# Side-chain substitutions in a nanobody against a Nitrosopumilus output domain

A tyrosine on one of the target's helices offered a binder both an aromatic ring to lean on and a hydroxyl to hydrogen-bond with. The target was a Nitrosopumilus output domain-containing protein from the TACK group, possibly a single domain of it, and the binder was a 122-residue nanobody. None of the nanobodies here was made or assayed, so every structure and binding effect is a computed prediction.

Target sequence: MENYTVKRALVAVIIERTLNEFGKAEYREVENRLESEYGIYFTDCLENPEYFKRVIQDIYGNAHKQILEKINDYLGELREQKDYSDFIKILEHTN

Starting nanobody: QVQLQESGGGLVQAGGSLRLSCAASGNTSDIDITGWYRQAPGKEREFVAGILRDGGAFYADSVKGRFTISRDNAKNTVYLQMNSLKPEDTAVYYCAVDALITDPKPRVEEYWGQGTQVTVSS

Computed backbone of the complex, before any changes:
Amino acid sequence: MENYTVKRALVAVIIERTLNEFGKAEYREVENRLESEYGIYFTDCLENPEYFKRVIQDIYGNAHKQILEKINDYLGELREQKDYSDFIKILEHTN
Amino acid sequence: QVQLQESGGGLVQAGGSLRLSCAASGNTSDIDITGWYRQAPGKEREFVAGILRDGGAFYADSVKGRFTISRDNAKNTVYLQMNSLKPEDTAVYYCAVDALITDPKPRVEEYWGQGTQVTVSS
Repeated sequence: MENYTVKRALVAVIIERTLNEFGKAEYREVENRLESEYGIYFTDCLENPEYFKRVIQDIYGNAHKQILEKINDYLGELREQKDYSDFIKILEHTN
Repeated sequence: QVQLQESGGGLVQAGGSLRLSCAASGNTSDIDITGWYRQAPGKEREFVAGILRDGGAFYADSVKGRFTISRDNAKNTVYLQMNSLKPEDTAVYYCAVDALITDPKPRVEEYWGQGTQVTVSS
């Protein structure tokens, strides 16, 4: 669906903005790990939340929870839409 | 606040071209995504094309290869070049922006233009 392309883009921008707030070096590491380990980019994270979750847990440790909180805050009311809510639910599940 | 003004719509024959403009004013430095959407009578509004702050463009499958989105930062204007137009492209075209705001807390704000009519005759 055409709206899904916009959702992919918005999630990517939210992720990029959030990670840059926590440091450019870590941002680049997340970007590199997504590509090298899974062959995906930030624009693929809406569809691949498990890969994104795994990478941010590895790089940030406990601080990844603060990243999830910021992403959640950006989404706000948009979380009422199924695609966004499904994305967040996967990120919030503990391993 | 962001205000958006679309222009460039009109009547064109199938196979023709039009260029739509979306001029932004106000707090334009916060804009992260600018998009074009369209709504035909009796249909839901659908995404057409978008452009990111860094210049990355993305398109709905139905318009790939025919439409091109671009931005002139000096004019705070985003363009949609529409080539090889078909009657099914007939719709009111809207531009919209998404801005990621942090104050007082992180959120997305969305602003819409009033729309411009595009009519493609056979």

Residues are numbered sequentially along each chain, without an antibody numbering scheme. The tyrosine, Y74, shared the site with a largely nonpolar helical face that included V6, A9, L10 and V13, followed by the charged E16 and R17. The nanobody met this surface with its three variable loops, CDR1 to CDR3, and part of its framework. In each round, a script made substitutions in the baseline, the best design up to that point, and the variant was compared with it.

Round 1. D98→L in CDR3 was predicted to boost binding. The aspartate had no steady partner, whereas leucine lay against the target's M1 and L10, probably a better match for those greasy side chains than a carboxylate. In the framework, F47 gained contact with the target's N3 and Y37 lost its V6. The variant became the baseline.

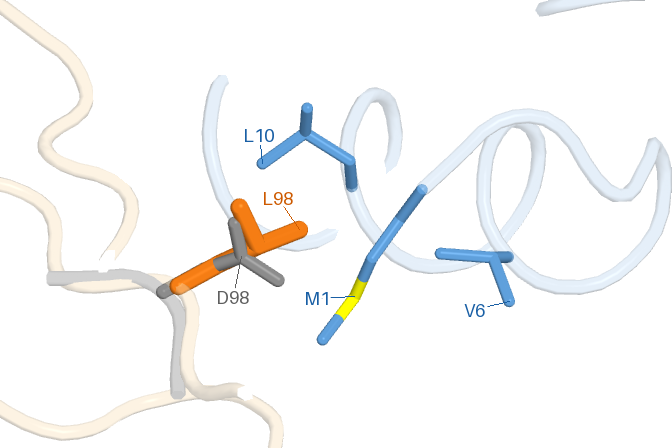
D98→L near the target's M1, V6 and L10, with the old side chain gray, the new one orange and target residues blue. Only one of the repeated predictions is pictured each time, with dashes for its possible hydrogen bonds; some don't hold up in repeat predictions, and the text doesn't count them.

Round 2. T102→S, also in CDR3, gave a predicted boost in binding. Threonine had only brushed the target's R17, E21 and Y74, while serine formed a hydrogen bond to Y74. Dropping the methyl group may have freed the hydroxyl to turn toward its partner. S102 was carried forward.

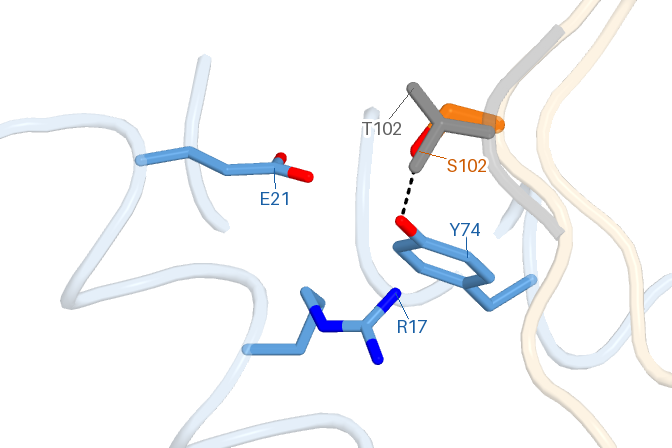
T102→S with the target's R17, E21 and Y74.

Round 3. A96→H + L100→N in CDR3 was predicted to diminish binding sharply. Asparagine retained the leucine's contacts with the target's R17 and Y74, including a backbone hydrogen bond to R17, but left V13 and I14. Histidine lost the alanine's faint touch on the target's M1, and the nanobody's S102 no longer bonded to Y74. Uncovering nonpolar surface was a plausible cost, though neither substitution was tried alone.

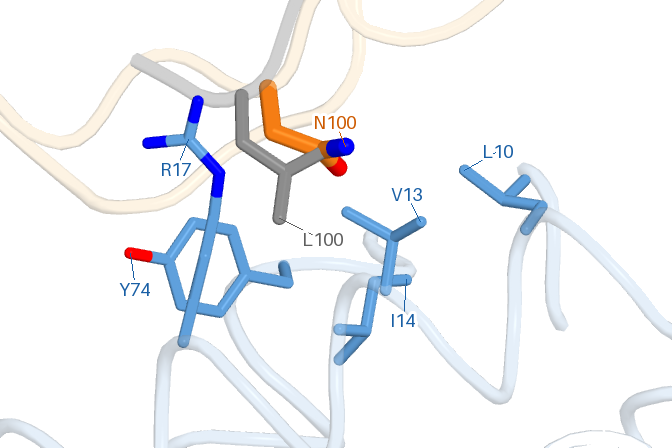
L100→N amid the target's L10, V13, I14, R17 and Y74.

Round 4. With I33→E in CDR1, predicted binding was greatly diminished. Isoleucine had rested on the target's A9, L10 and V13, and glutamate missed L10. The nanobody shifted, and its F47 left the target's N3 and V6 for T5. A charge was probably ill suited to a patch with nothing to compensate it.

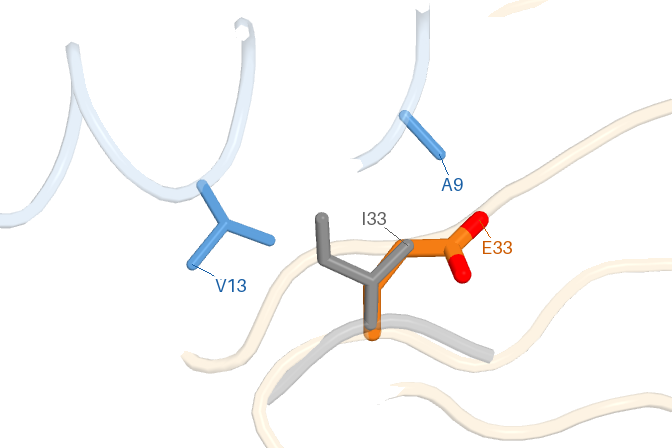
I33→E beside the target's A9 and V13, with the old binder laid onto the new pose.

Round 5. I33→Y was predicted to diminish binding heavily. Tyrosine reached the target's A9 and V13 but not L10, and the pose moved. The nanobody's D54 gained a hydrogen bond to the target's Y27 but also approached the like-charged E16. Since an uncharged ring fared poorly too, shape seemed to matter at this position as well as polarity.

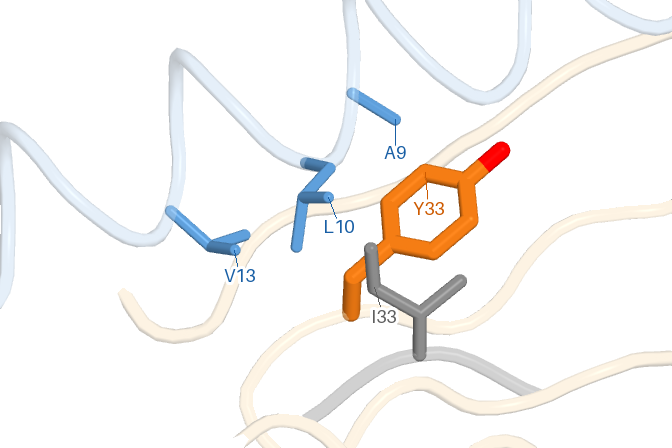
I33→Y with the target's A9, L10 and V13.

Round 6. The pair I33→M + F58→S, in CDR1 and CDR2, greatly diminished predicted binding. Methionine held the target's A9 and L10 and traded V13 for V6. The phenylalanine had covered the target's T5, V6 and A9, whereas serine merely grazed T5. Removing that broad ring could explain part of the loss, but its share could not be separated from the methionine's.

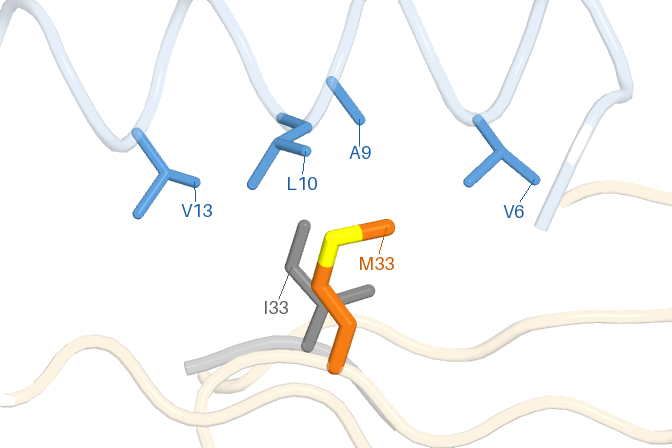
I33→M against the target's V6, A9, L10 and V13.

Round 7. P106→L in CDR3 was predicted to diminish binding. Leucine stayed with the target's D73 and Y74 but lost K70. The nanobody's E110 gained a hydrogen bond to the backbone of the target's M1, while S102 lost its bond to Y74. Proline restricts the backbone and may have held this part of the loop in place.

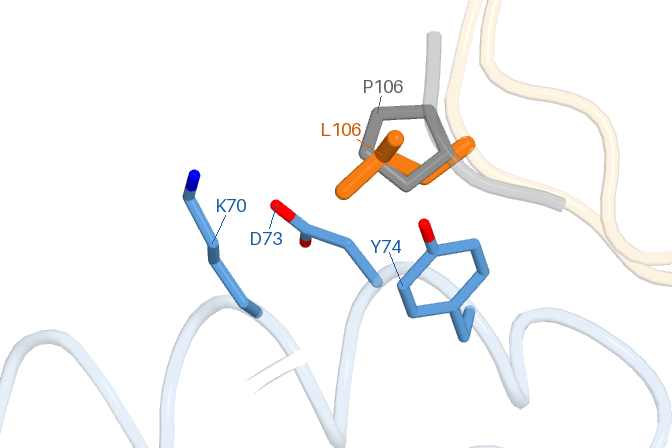
P106→L next to the target's K70, D73 and Y74.

Round 8. For I33→Q + I101→D, in CDR1 and CDR3, the prediction was a steep drop in binding. The variant could not be placed reliably on the target, so its contacts were unknown. Polar groups had replaced both the isoleucine on the target's A9, L10 and V13 and one that skimmed Y74, and either change might have been responsible.

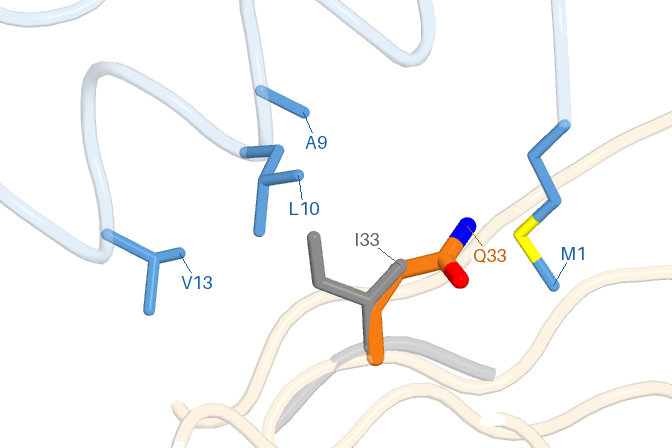
I33→Q near the target's M1, A9, L10 and V13, with the variant laid onto the earlier design's pose.

Round 9. F58→I in CDR2 was predicted to diminish binding. Isoleucine preserved contact with the target's T5 and V6 but fell short of A9. Because this substitution stood alone and remained nonpolar, it suggested that the reach of the aromatic ring mattered.

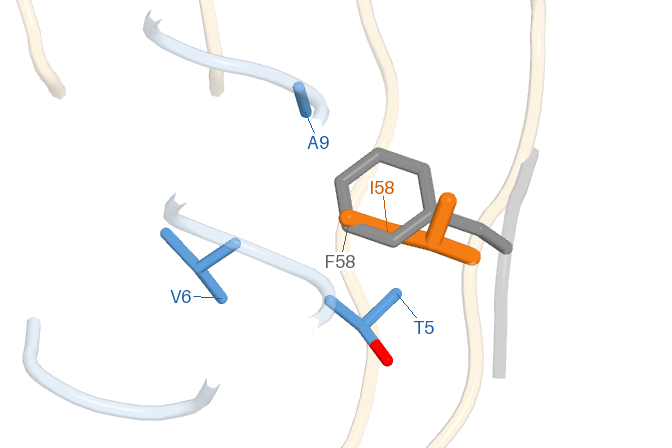
F58→I beside the target's T5, V6 and A9.

Round 10. Predicted binding was diminished by E110→P, late in CDR3. Glutamate had lain against the target's M1, but proline made no lasting contact, and the nanobody's V108 parted from the target's L78. That second loss hinted that position 110 helped to arrange the neighboring stretch of loop.

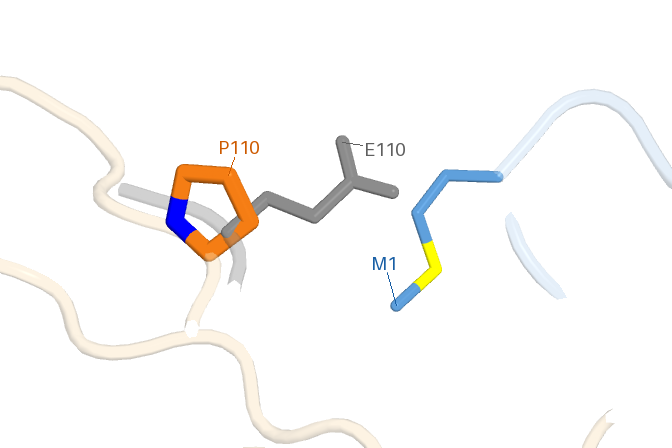
E110→P with the target's M1.

Round 11. Together, L52→V in CDR2 and V108→L in CDR3 were predicted to diminish binding. Valine 52 settled on the target's V13, which the leucine had only grazed. At 108, the longer side chain kept the target's L10 but lost L78, and the nanobody's L98 lost L10 as well. Crowding around L10 was one possible cause; another was the approach of the nanobody's D54 to the target's E16.

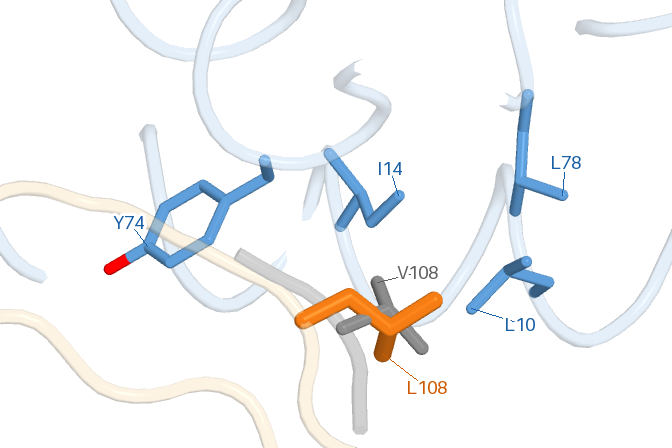
V108→L among the target's L10, I14, Y74 and L78.

Round 12. L52→W in CDR2 was predicted to diminish binding severely. Leucine had only skimmed the target's A9 and V13, whereas tryptophan pressed against both and added A12 and T43. The contacts did not explain the outcome, and covering more of the target was evidently no guarantee of a better prediction.

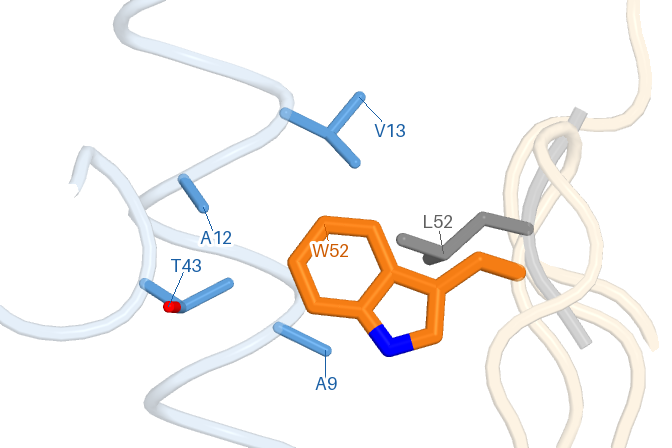
L52→W with the target's A9, A12, V13 and T43.

Round 13. R107→V in CDR3 diminished predicted binding. Arginine had lightly touched the target's D73 and Y74, and valine kept only a faint contact with Y74. Next door, the nanobody's V108 lost the target's L78. The cost may have come from a small rearrangement of the loop, or from removing a positive charge near the acidic D73.

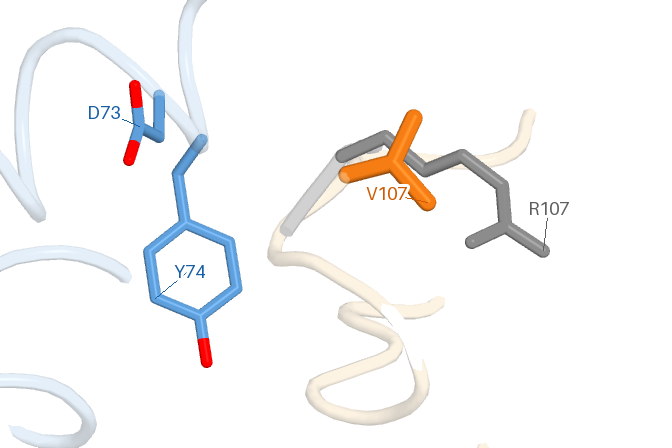
R107→V near the target's D73 and Y74.

Round 14. D54→S + K105→P, in CDR2 and CDR3, was predicted to diminish binding by a wide margin. Serine gained a hydrogen bond to the target's E16, where aspartate had lacked a stable partner. Proline gave up the lysine's slight contact with the target's D73, while the nanobody's S102 and P106 lost their links to Y74 and K70, respectively. A second consecutive proline may have distorted CDR3, although the two effects were not separated.

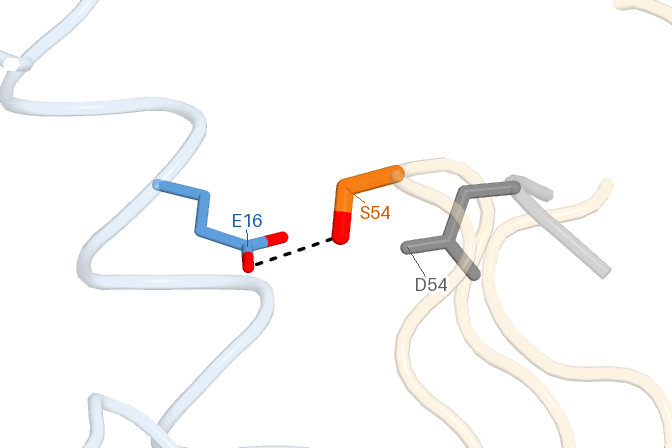
D54→S beside the target's E16.

Round 15. A large predicted loss of binding followed I33→F + E110→T, in CDR1 and CDR3. Phenylalanine touched the target's V6 in place of A9, L10 and V13. Threonine, like proline before it, lost the target's M1, and the nanobody's V108 again left L78. Both changes echoed earlier setbacks at these positions, so both may have contributed.

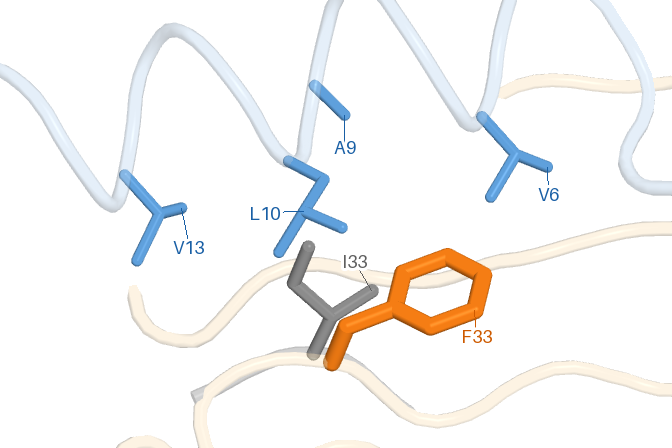
I33→F with the target's V6, A9, L10 and V13.

Round 16. L98→F + S102→N in CDR3 was predicted to diminish binding. Despite its size, phenylalanine kept neither of the leucine's contacts with the target's M1 and L10. Asparagine hydrogen-bonded to the target's E21 instead of Y74. The pair thus removed the contacts gained in the first two rounds, a likely reason for the decline.

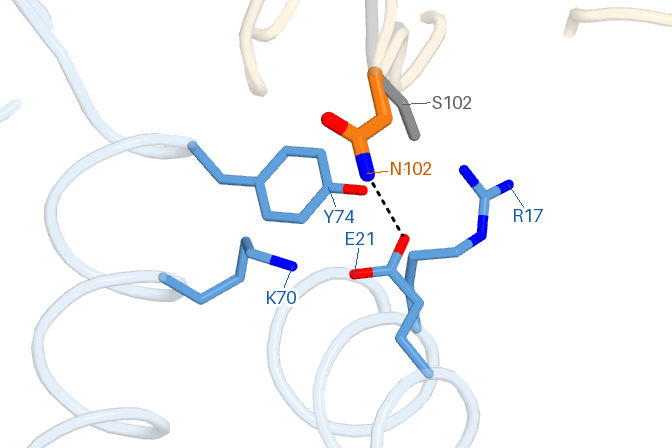
S102→N among the target's R17, E21, K70 and Y74.

Round 17. D32→E + L52→R, in CDR1 and CDR2, was predicted to boost binding. Glutamate preserved the aspartate's contact with the target's V13 and its salt bridge with R17. Arginine replaced a marginally engaged leucine and formed a salt bridge with the target's E16. The nanobody's S102 added a hydrogen bond to R17 and its V108 made a backbone-to-backbone bond with Y74, although I33 lost V13. Pairing both target charges was a plausible explanation, but neither substitution could take sole credit. Both entered the baseline.

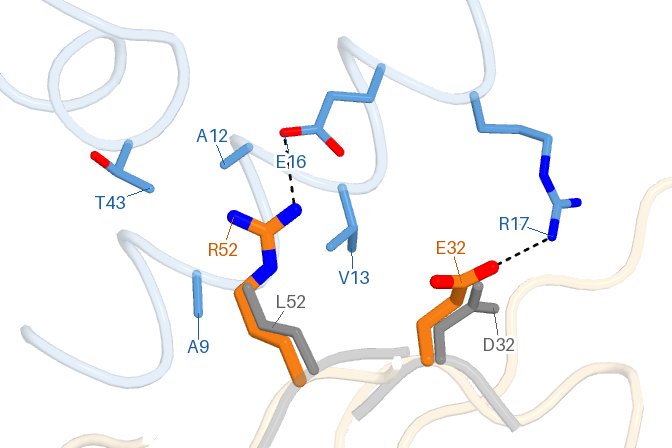
D32→E + L52→R with the target's A9, A12, V13, E16, R17 and T43.

Round 18. L98→H + I101→V in CDR3 left predicted binding essentially unchanged. Histidine kept the target's L10 but lost M1, valine only brushed R17 and Y74, and the nanobody's I33 regained V13. Contact with L10 may therefore have mattered more at position 98 than a strictly nonpolar side chain. The baseline was retained.

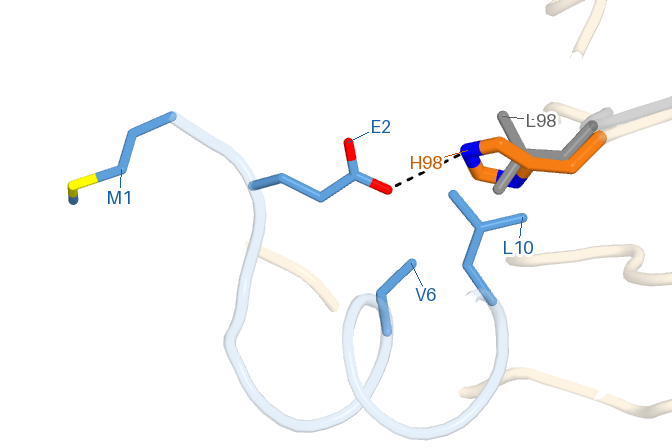
L98→H near the target's M1, E2, V6 and L10.

Round 19. F58→D + L98→I, in CDR2 and CDR3, was predicted to diminish binding. Aspartate reached only the target's T5, abandoning V6 and A9, and isoleucine held M1 but not L10. The nanobody's F47 and R52 picked up the target's T5 and A9, respectively, but apparently did not make up for the thinner nonpolar packing.

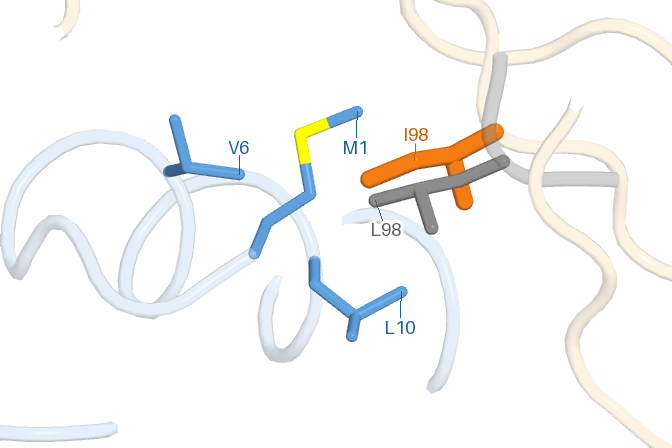
L98→I with the target's M1, V6 and L10.

The best design overall came from round 17 and carried D32→E + L52→R + D98→L + T102→S. It was predicted to bind far better than the starting nanobody, with a confidently modelled interface.

Final nanobody: QVQLQESGGGLVQAGGSLRLSCAASGNTSDIEITGWYRQAPGKEREFVAGIRRDGGAFYADSVKGRFTISRDNAKNTVYLQMNSLKPEDTAVYYCAVLALISDPKPRVEEYWGQGTQVTVSS

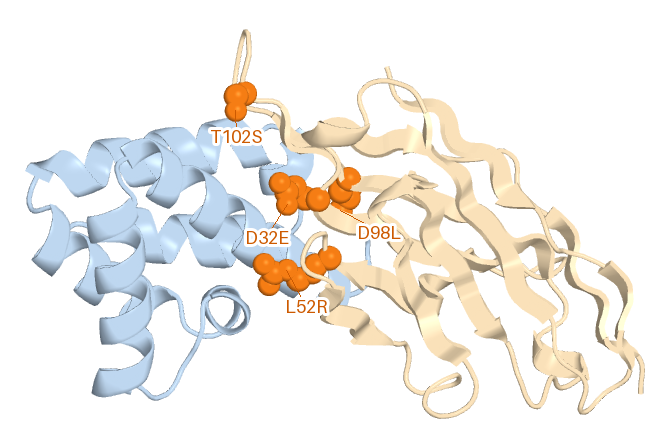
The whole final complex, with the target pale blue, the nanobody pale orange and the side chains that differ from the start as orange spheres.

For this target, the predictions favored closely fitted nonpolar side chains along the helical face. The nanobody's I33 covered the target's A9 and L10, and every variant that replaced it fared far worse. F58 spanned the target's T5, V6 and A9, with F47 on N3 and V6. L100 covered the target's V13, I14, R17 and Y74. Position 98 did best in designs where it reached L10, with leucine or, in one paired substitution, histidine.

Around the target's Y74, the predictions favored a small hydroxyl at nanobody position 102, proline at 106 and a compact valine at 108 that also reached L10 and L78. Beside the nonpolar face they favored complementary charges, with E32 opposite the target's R17 and R52 opposite E16, a combination assessed only as a pair.

The changes to avoid, by the same predictions, were charged or aromatic side chains at 33, smaller ones at 58, tryptophan at 52, and replacements of P106, R107 or E110 that loosened neighboring CDR3 contacts.